# Designing a minibinder for septicolysin

The target is septicolysin, or possibly one domain of it: MKLAEALLLRSDQQKKIISLKQRINANVLVQDGDKPSEDPNELLKQVFSLIQEFQKLSYAIHETNALTKLNDGRSLLALLSLRDELVEQHKTLTTAISNTSRESDRYSTREIKWHKVIPVSSLQKQADDISLKLRDLNVLIQSNNWKIDLIGA

The starting binder is: GDDEELIEFLEEVYDELEEALQKAREKLNKAWDEFWDIEEKLENDGDKLTVDEFDEMEERIKELNEEIDELIDKIKALREEVEILEEALEEF

Backbone model:
Amino acid sequence: MKLAEALLLRSDQQKKIISLKQRINANVLVQDGDKPSEDPNELLKQVFSLIQEFQKLSYAIHETNALTKLNDGRSLLALLSLRDELVEQHKTLTTAISNTSRESDRYSTREIKWHKVIPVSSLQKQADDISLKLRDLNVLIQSNNWKIDLIGA
Amino acid sequence: GDDEELIEFLEEVYDELEEALQKAREKLNKAWDEFWDIEEKLENDGDKLTVDEFDEMEERIKELNEEIDELIDKIKALREEVEILEEALEEF
Repeated sequence: MKLAEALLLRSDQQKKIISLKQRINANVLVQDGDKPSEDPNELLKQVFSLIQEFQKLSYAIHETNALTKLNDGRSLLALLSLRDELVEQHKTLTTAISNTSRESDRYSTREIKWHKVIPVSSLQKQADDISLKLRDLNVLIQSNNWKIDLIGA
Repeated sequence: GDDEELIEFLEEVYDELEEALQKAREKLNKAWDEFWDIEEKLENDGDKLTVDEFDEMEERIKELNEEIDELIDKIKALREEVEILEEALEEF
């Protein structure tokens, strides 16, 4: 199967595990004289089997990310690491921009003036450029996820 | 004079474009913040969500991806228009 298909399957498995856990929790305690709507022992067998499948799939995804080399010689893991770097850089820039707009002239009679040390336009241009890089990188990652076969599948 | 009227017109258009650019950047930054918060929640606390909550967050991520793409294109176009006006104003 393709790596992109494996990622979708893992998400579906996670939601099924959540549902099974909720159904178990709803059926382990009943009022005296009542019966549970579902047998929690059968639900436990189902969820443990699905957890095992989820972990096997997760391991194969991690192995594929680490070992698959793209045309430029970088692994998928390297691209994912670069994305995390760009995300942190973008957050740093937007936080800095936000702090330039906290200045308030509510005490104009105090005659306190604030100085912006870095031009906001410079910070904003850098944030714009990183946003474009993030979009381009996400497109590249998604494109390769559809081209790459899951290792061991 | 005629140059003064043209300069005033170009400056008005420039101010409108800068305001649109500022609004688009603010929307983009909020969309990115929400996107990353949801991704972090799904990654770290996904097993603490109901199935409905999980599905709602996945759908919201898709909406945010579309909004982010549109805003990036809009900002790029607005920056190009601003550069054109800046060059025109430099001739005066």

Every structure and binding effect here comes from computation, not measurement.

## Helix 2 and the loop before it

Should N65->M + I72->V go into affinity maturation? On the binder's helix 2, N65 has no lasting contact, while I72 rests against target S131, L132 and R135. Yes, the pair is predicted to boost binding, and this mutant becomes the parent. V72 keeps the same neighbours, M65 grazes target N138 and Q142, and binder D69 gains a salt bridge to target R135. The smaller valine may let the helix settle, though neither swap is tested alone.

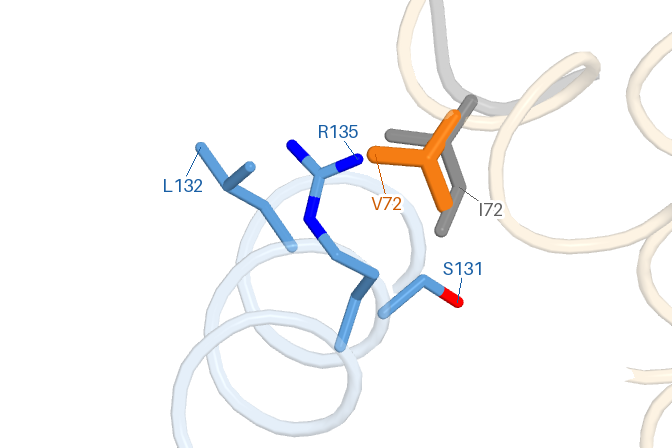
I72->V beside target S131, L132 and R135, with the old side chain gray, the new one orange and target residues blue. Dashes in these pictures mark polar contacts in a single prediction; the text goes by what most predictions agree on, which may be fewer bonds.

Does F54->Y + E58->I raise, lower or preserve predicted binding? Binder F54 lies against target Q14 and K15; E58 hydrogen-bonds to target S11 and pairs with K15. It lowers predicted binding sharply. Y54 picks up the bond to S11, but I58 finds no partner. Isoleucine cannot offset a lysine's charge, which may explain the drop.

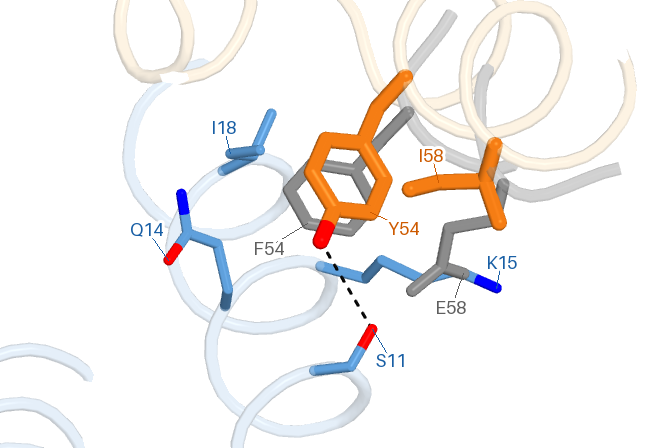
F54->Y + E58->I with target S11, Q14, K15 and I18.

Is G46->P + D55->E + D69->S expected to make the binder stickier? Its loop residue G46 brushes target Q14 and I18, while D55 and D69 form salt bridges with target K15 and R135, respectively. Yes, it is predicted to be stickier, and becomes the parent. P46 sits against Q14, the longer E55 lies along K15 while keeping its bridge, and S69 hydrogen-bonds to R135. Binder D47 also gains a bridge to target K21. A stiffer loop and closer polar fit may share the credit.

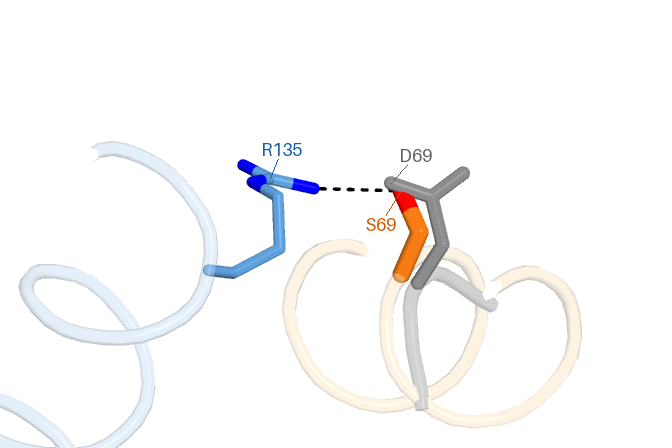
D69->S beside target R135.

Is predicted binding tighter or looser after N29->L + D47->F? N29, on binder helix 1, skims target H90 and T94, and D47 pairs with target K21. Neither, by prediction, so the parent stays. L29 meets T94, and F47 meets Q14, I17 and the target's own F54. New nonpolar contact may roughly repay the lost salt bridge.

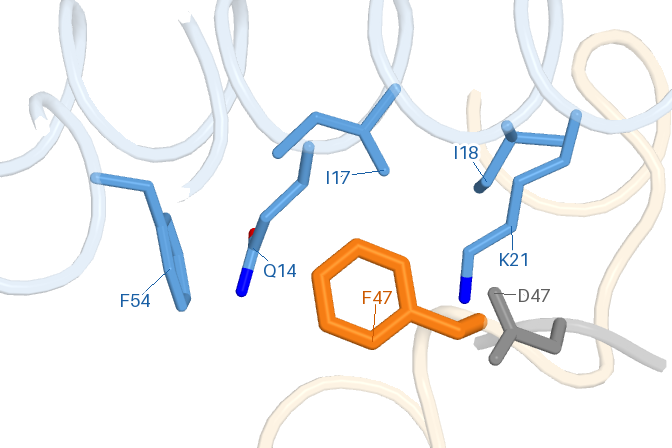
D47->F among target Q14, I17, I18, K21 and F54.

## The faces toward target D128 and K15

What will L28->I + R79->K do to complex formation? Binder L28 grazes target S131. R79, on helix 2, bridges target D128 and D129 and hydrogen-bonds to the backbone of target K125. Complex formation is predicted to be about unchanged, and neither swap is kept. I28 remains peripheral, and K79 retains only the D128 bridge, suggesting that positive charge matters more here than arginine's full network.

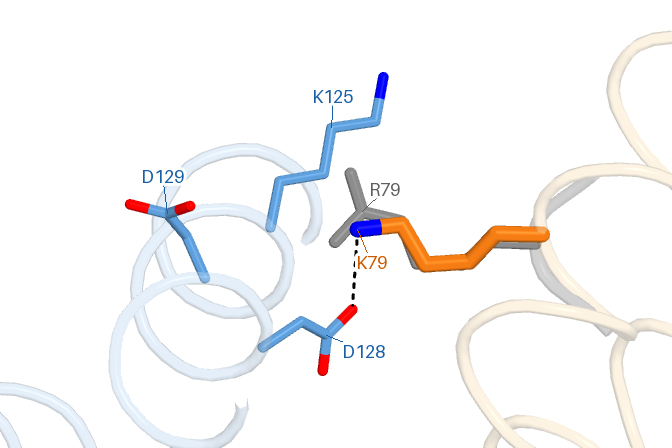
R79->K with target K125, D128 and D129.

Is a colleague right that L49->R + V51->D + E58->R has poorer predicted binding than the parent? Binder L49, in the loop, brushes target I18 and Q22; V51 covers target K15, I18 and S19; E58 holds target S11 and K15. Yes, predicted binding is far weaker. R49 has no steady partner, D51 only skims K15, and R58 turns to target L8. Likely costs are a charge facing nonpolar I18 and a reversed charge near K15.

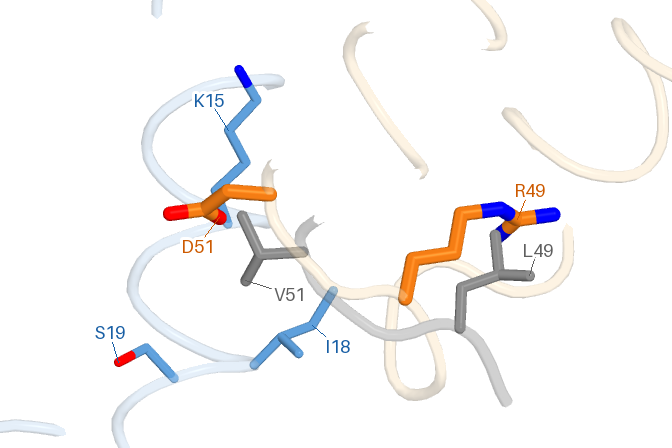
V51->D and L49->R near target K15, I18 and S19.

Should P46->Y + F54->Y + M65->R go into maturation? Binder P46 touches target Q14, F54 covers target Q14, K15 and I18, and M65 now rests on target N138. No, the trio is predicted to undermine binding severely. The binder shifts position: Y46 grazes target H62, Y54 and R65 lack stable contacts, and binder W32 leaves target H90 and S131. With so much moving, the contacts cannot identify the responsible swap.

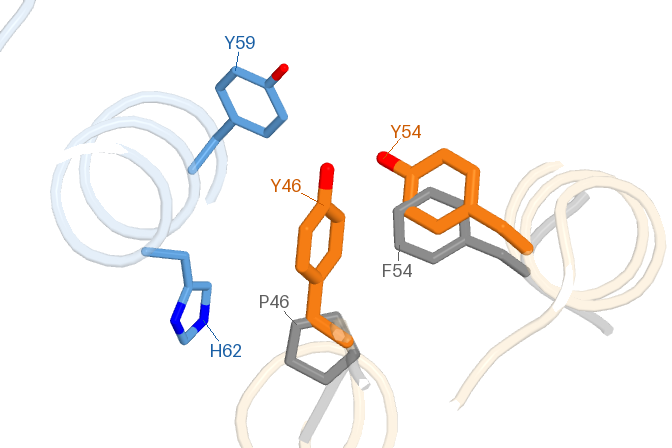
F54->Y and P46->Y with target Y59 and H62, the old binder overlaid on the new pose.

Does D47->Y + E58->Q + R79->N raise, lower or preserve modelled binding? These binder residues form salt bridges with target K21, K15 and the D128/D129 pair, respectively. It lowers predicted binding, so the parent stands. Y47 spreads over target Q14, I17, I18 and K21, while Q58 and N79 hydrogen-bond to target S11 and D128. Neutral hydrogen bonds seem a poor substitute for so much charge pairing.

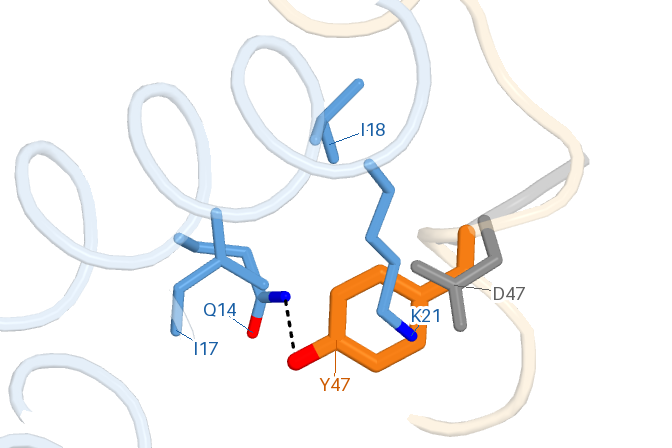
D47->Y among target Q14, I17, I18 and K21.

## Contacts across both helices

Is R25->K + W36->N + E55->D expected to make the binder stickier? On its helix 1, R25 meets target Q124 and bridges D128, and W36 lies over target R83 and V87; on helix 2, E55 pairs with target K15. No, it is predicted to be far less sticky. The mutant cannot be placed reliably, so its contacts are unknown. Losing tryptophan's broad surface is a plausible cause, since the other swaps preserve charge.

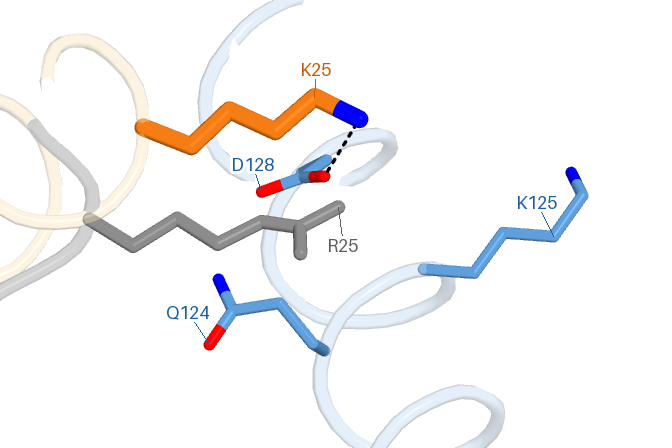
R25->K with target Q124, K125 and D128.

Is computed binding tighter or looser after D47->W + V51->M? Binder D47 pairs with target K21, and V51 sits against target K15, I18 and S19. Looser, the prediction says. W47 reaches target Q14, I17 and F54, and M51 keeps valine's neighbours, but the bridges from binder positions 47 and 55 both disappear. Phenylalanine at 47 was tolerated, so the extra bulk, or losing the K15 bridge too, may be the difference.

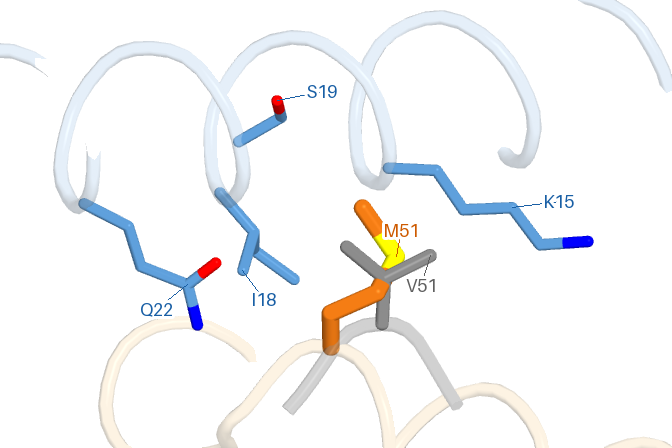
V51->M with target K15, I18, S19 and Q22.

What will E5->A + F54->Y do to complex formation? Binder E5, on helix 1, has no lasting target contact; F54 covers target Q14, K15 and I18. Complex formation is predicted to be essentially unaffected, and the parent stays. A5 remains unengaged, and Y54 covers the same patch. Tyrosine thus seems acceptable, pointing to its companion swaps, such as E58->I, as the likelier cause of the earlier losses.

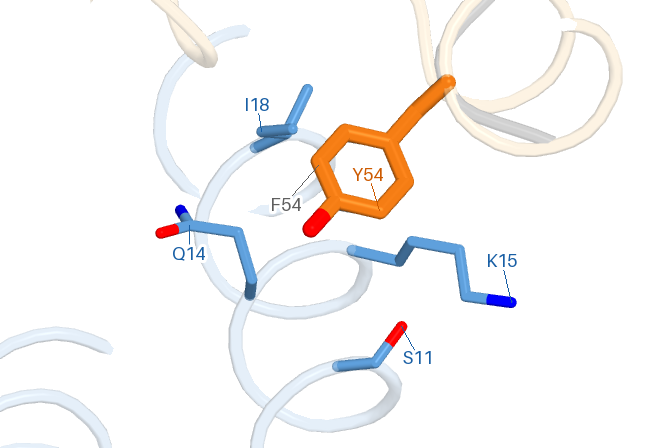
F54->Y with target S11, Q14, K15 and I18.

Is it true that V51->Y + E55->D + D73->W is predicted to bind more poorly than the parent? Binder V51 covers target K15, I18 and S19, E55 pairs with K15, and D73, further along helix 2, pairs with target R135. Yes, binding is predicted to weaken. Y51 touches only K15, D55 keeps its bridge, and W73 hardly reaches R135. The large rings probably fit poorly, giving up the I18 contact and the R135 bridge.

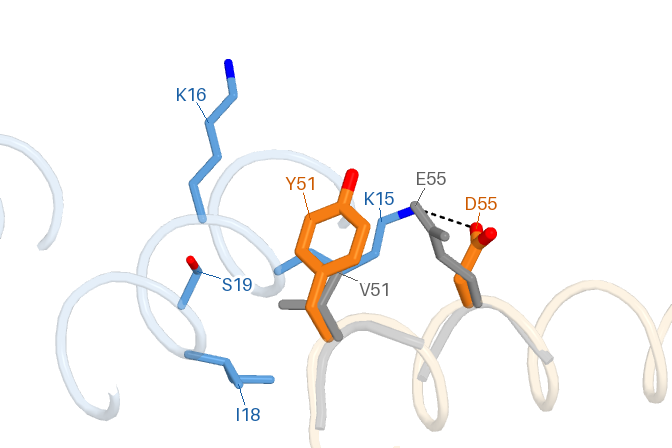
V51->Y and E55->D near target K15, K16, I18 and S19.

Should E55->Q + R79->L go into maturation? Binder E55 bridges target K15, and R79 engages target K125, D128 and D129. No, this pair is expected to undermine binding. Q55 only brushes K15, and L79 leans on D128 without pairing. Set beside the tolerated lysine at 79, this again suggests that complementary charge matters.

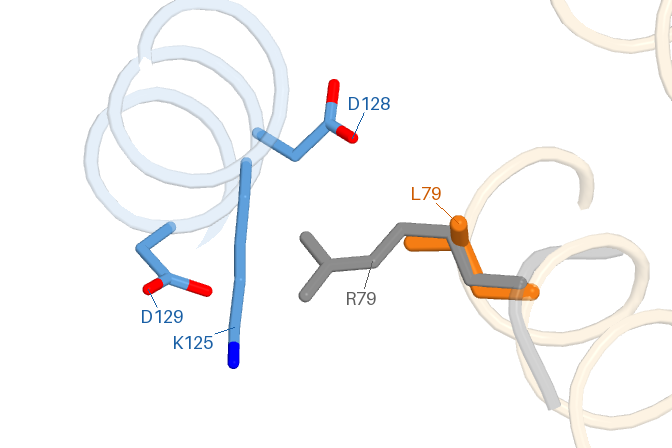
R79->L with target K125, D128 and D129.

Does W36->M + D73->Q raise, lower or preserve computed binding? Binder W36 rests on target R83 and V87, and D73 bridges target R135. It lowers predicted binding greatly. M36 keeps only V87, Q73 touches R135 without a charge, and binder W32 loses target H90 and S131. Both mutants lacking W36 fare very badly, hinting that its ring seats helix 1, though other swaps accompany it each time.

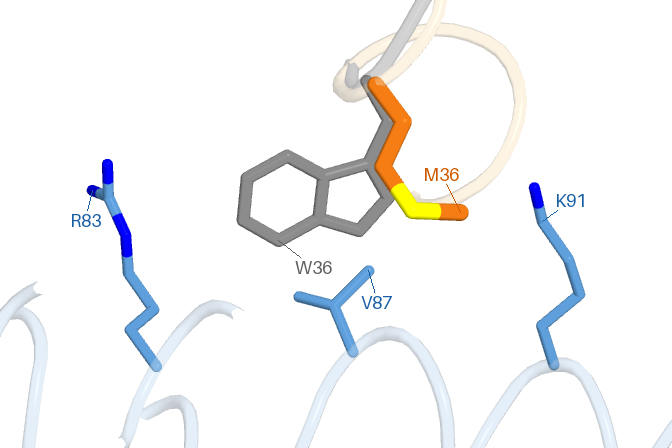
W36->M with target R83, V87 and K91.

Is L28->V + N44->Y expected to make the binder stickier? Both lie on its helix 1, where L28 grazes target S131 and N44 has no regular partner. Yes, it is predicted to be stickier, and both swaps are kept. Neither new side chain adds a contact, but binder N29 now hydrogen-bonds to target H90, and R25 lies closer against target D128. The benefit may be indirect, through a small resettling of the helix.

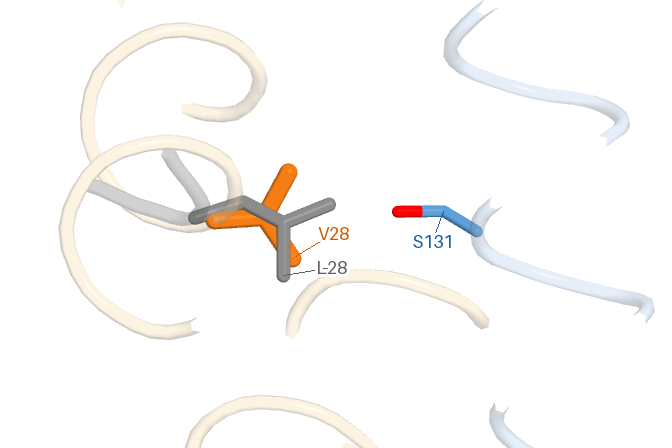
L28->V beside target S131.

## The whole interface

This last mutant is the best overall, with a confidently modelled interface and far better predicted binding than the start. It carries L28->V + N44->Y + G46->P + D55->E + N65->M + D69->S + I72->V.

Its sequence is: GDDEELIEFLEEVYDELEEALQKAREKVNKAWDEFWDIEEKLEYDPDKLTVDEFEEMEERIKELMEEISELVDKIKALREEVEILEEALEEF

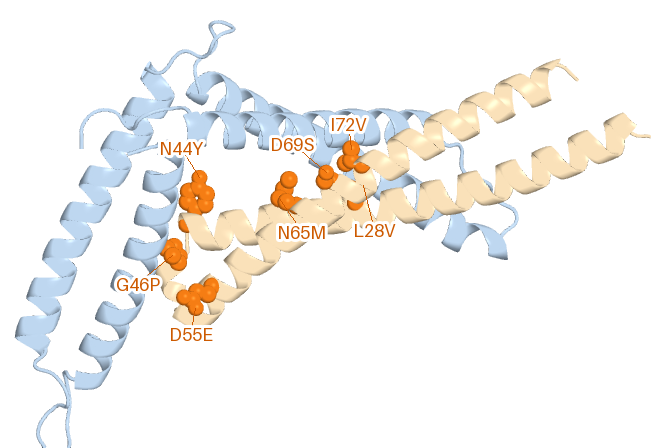
The final complex, with the target pale blue, the binder pale orange and side chains that differ from the start as orange spheres.

What does septicolysin want from a binder? The predictions favor complementary charges: acids at binder positions 55 and 58 for target K15, an acid at 73 for target R135, and positive side chains at 25 and 79 for target D128. Binder D47 suits target K21, although phenylalanine seems tolerable there.

Between these charges, they favor binder W32 and W36 over the target surface around V87, H90 and L134, a compact nonpolar residue at 51 and an aromatic ring at 54 against target I18, and small residues at 69 and 72 beside target R135. Proline suits the loop at 46.

Since swaps come in groups, these preferences are inferences. The predictions argue against neutralizing or reversing the charges facing target K15, D128 and R135, shrinking binder W36, or putting bulk or charge at binder position 51.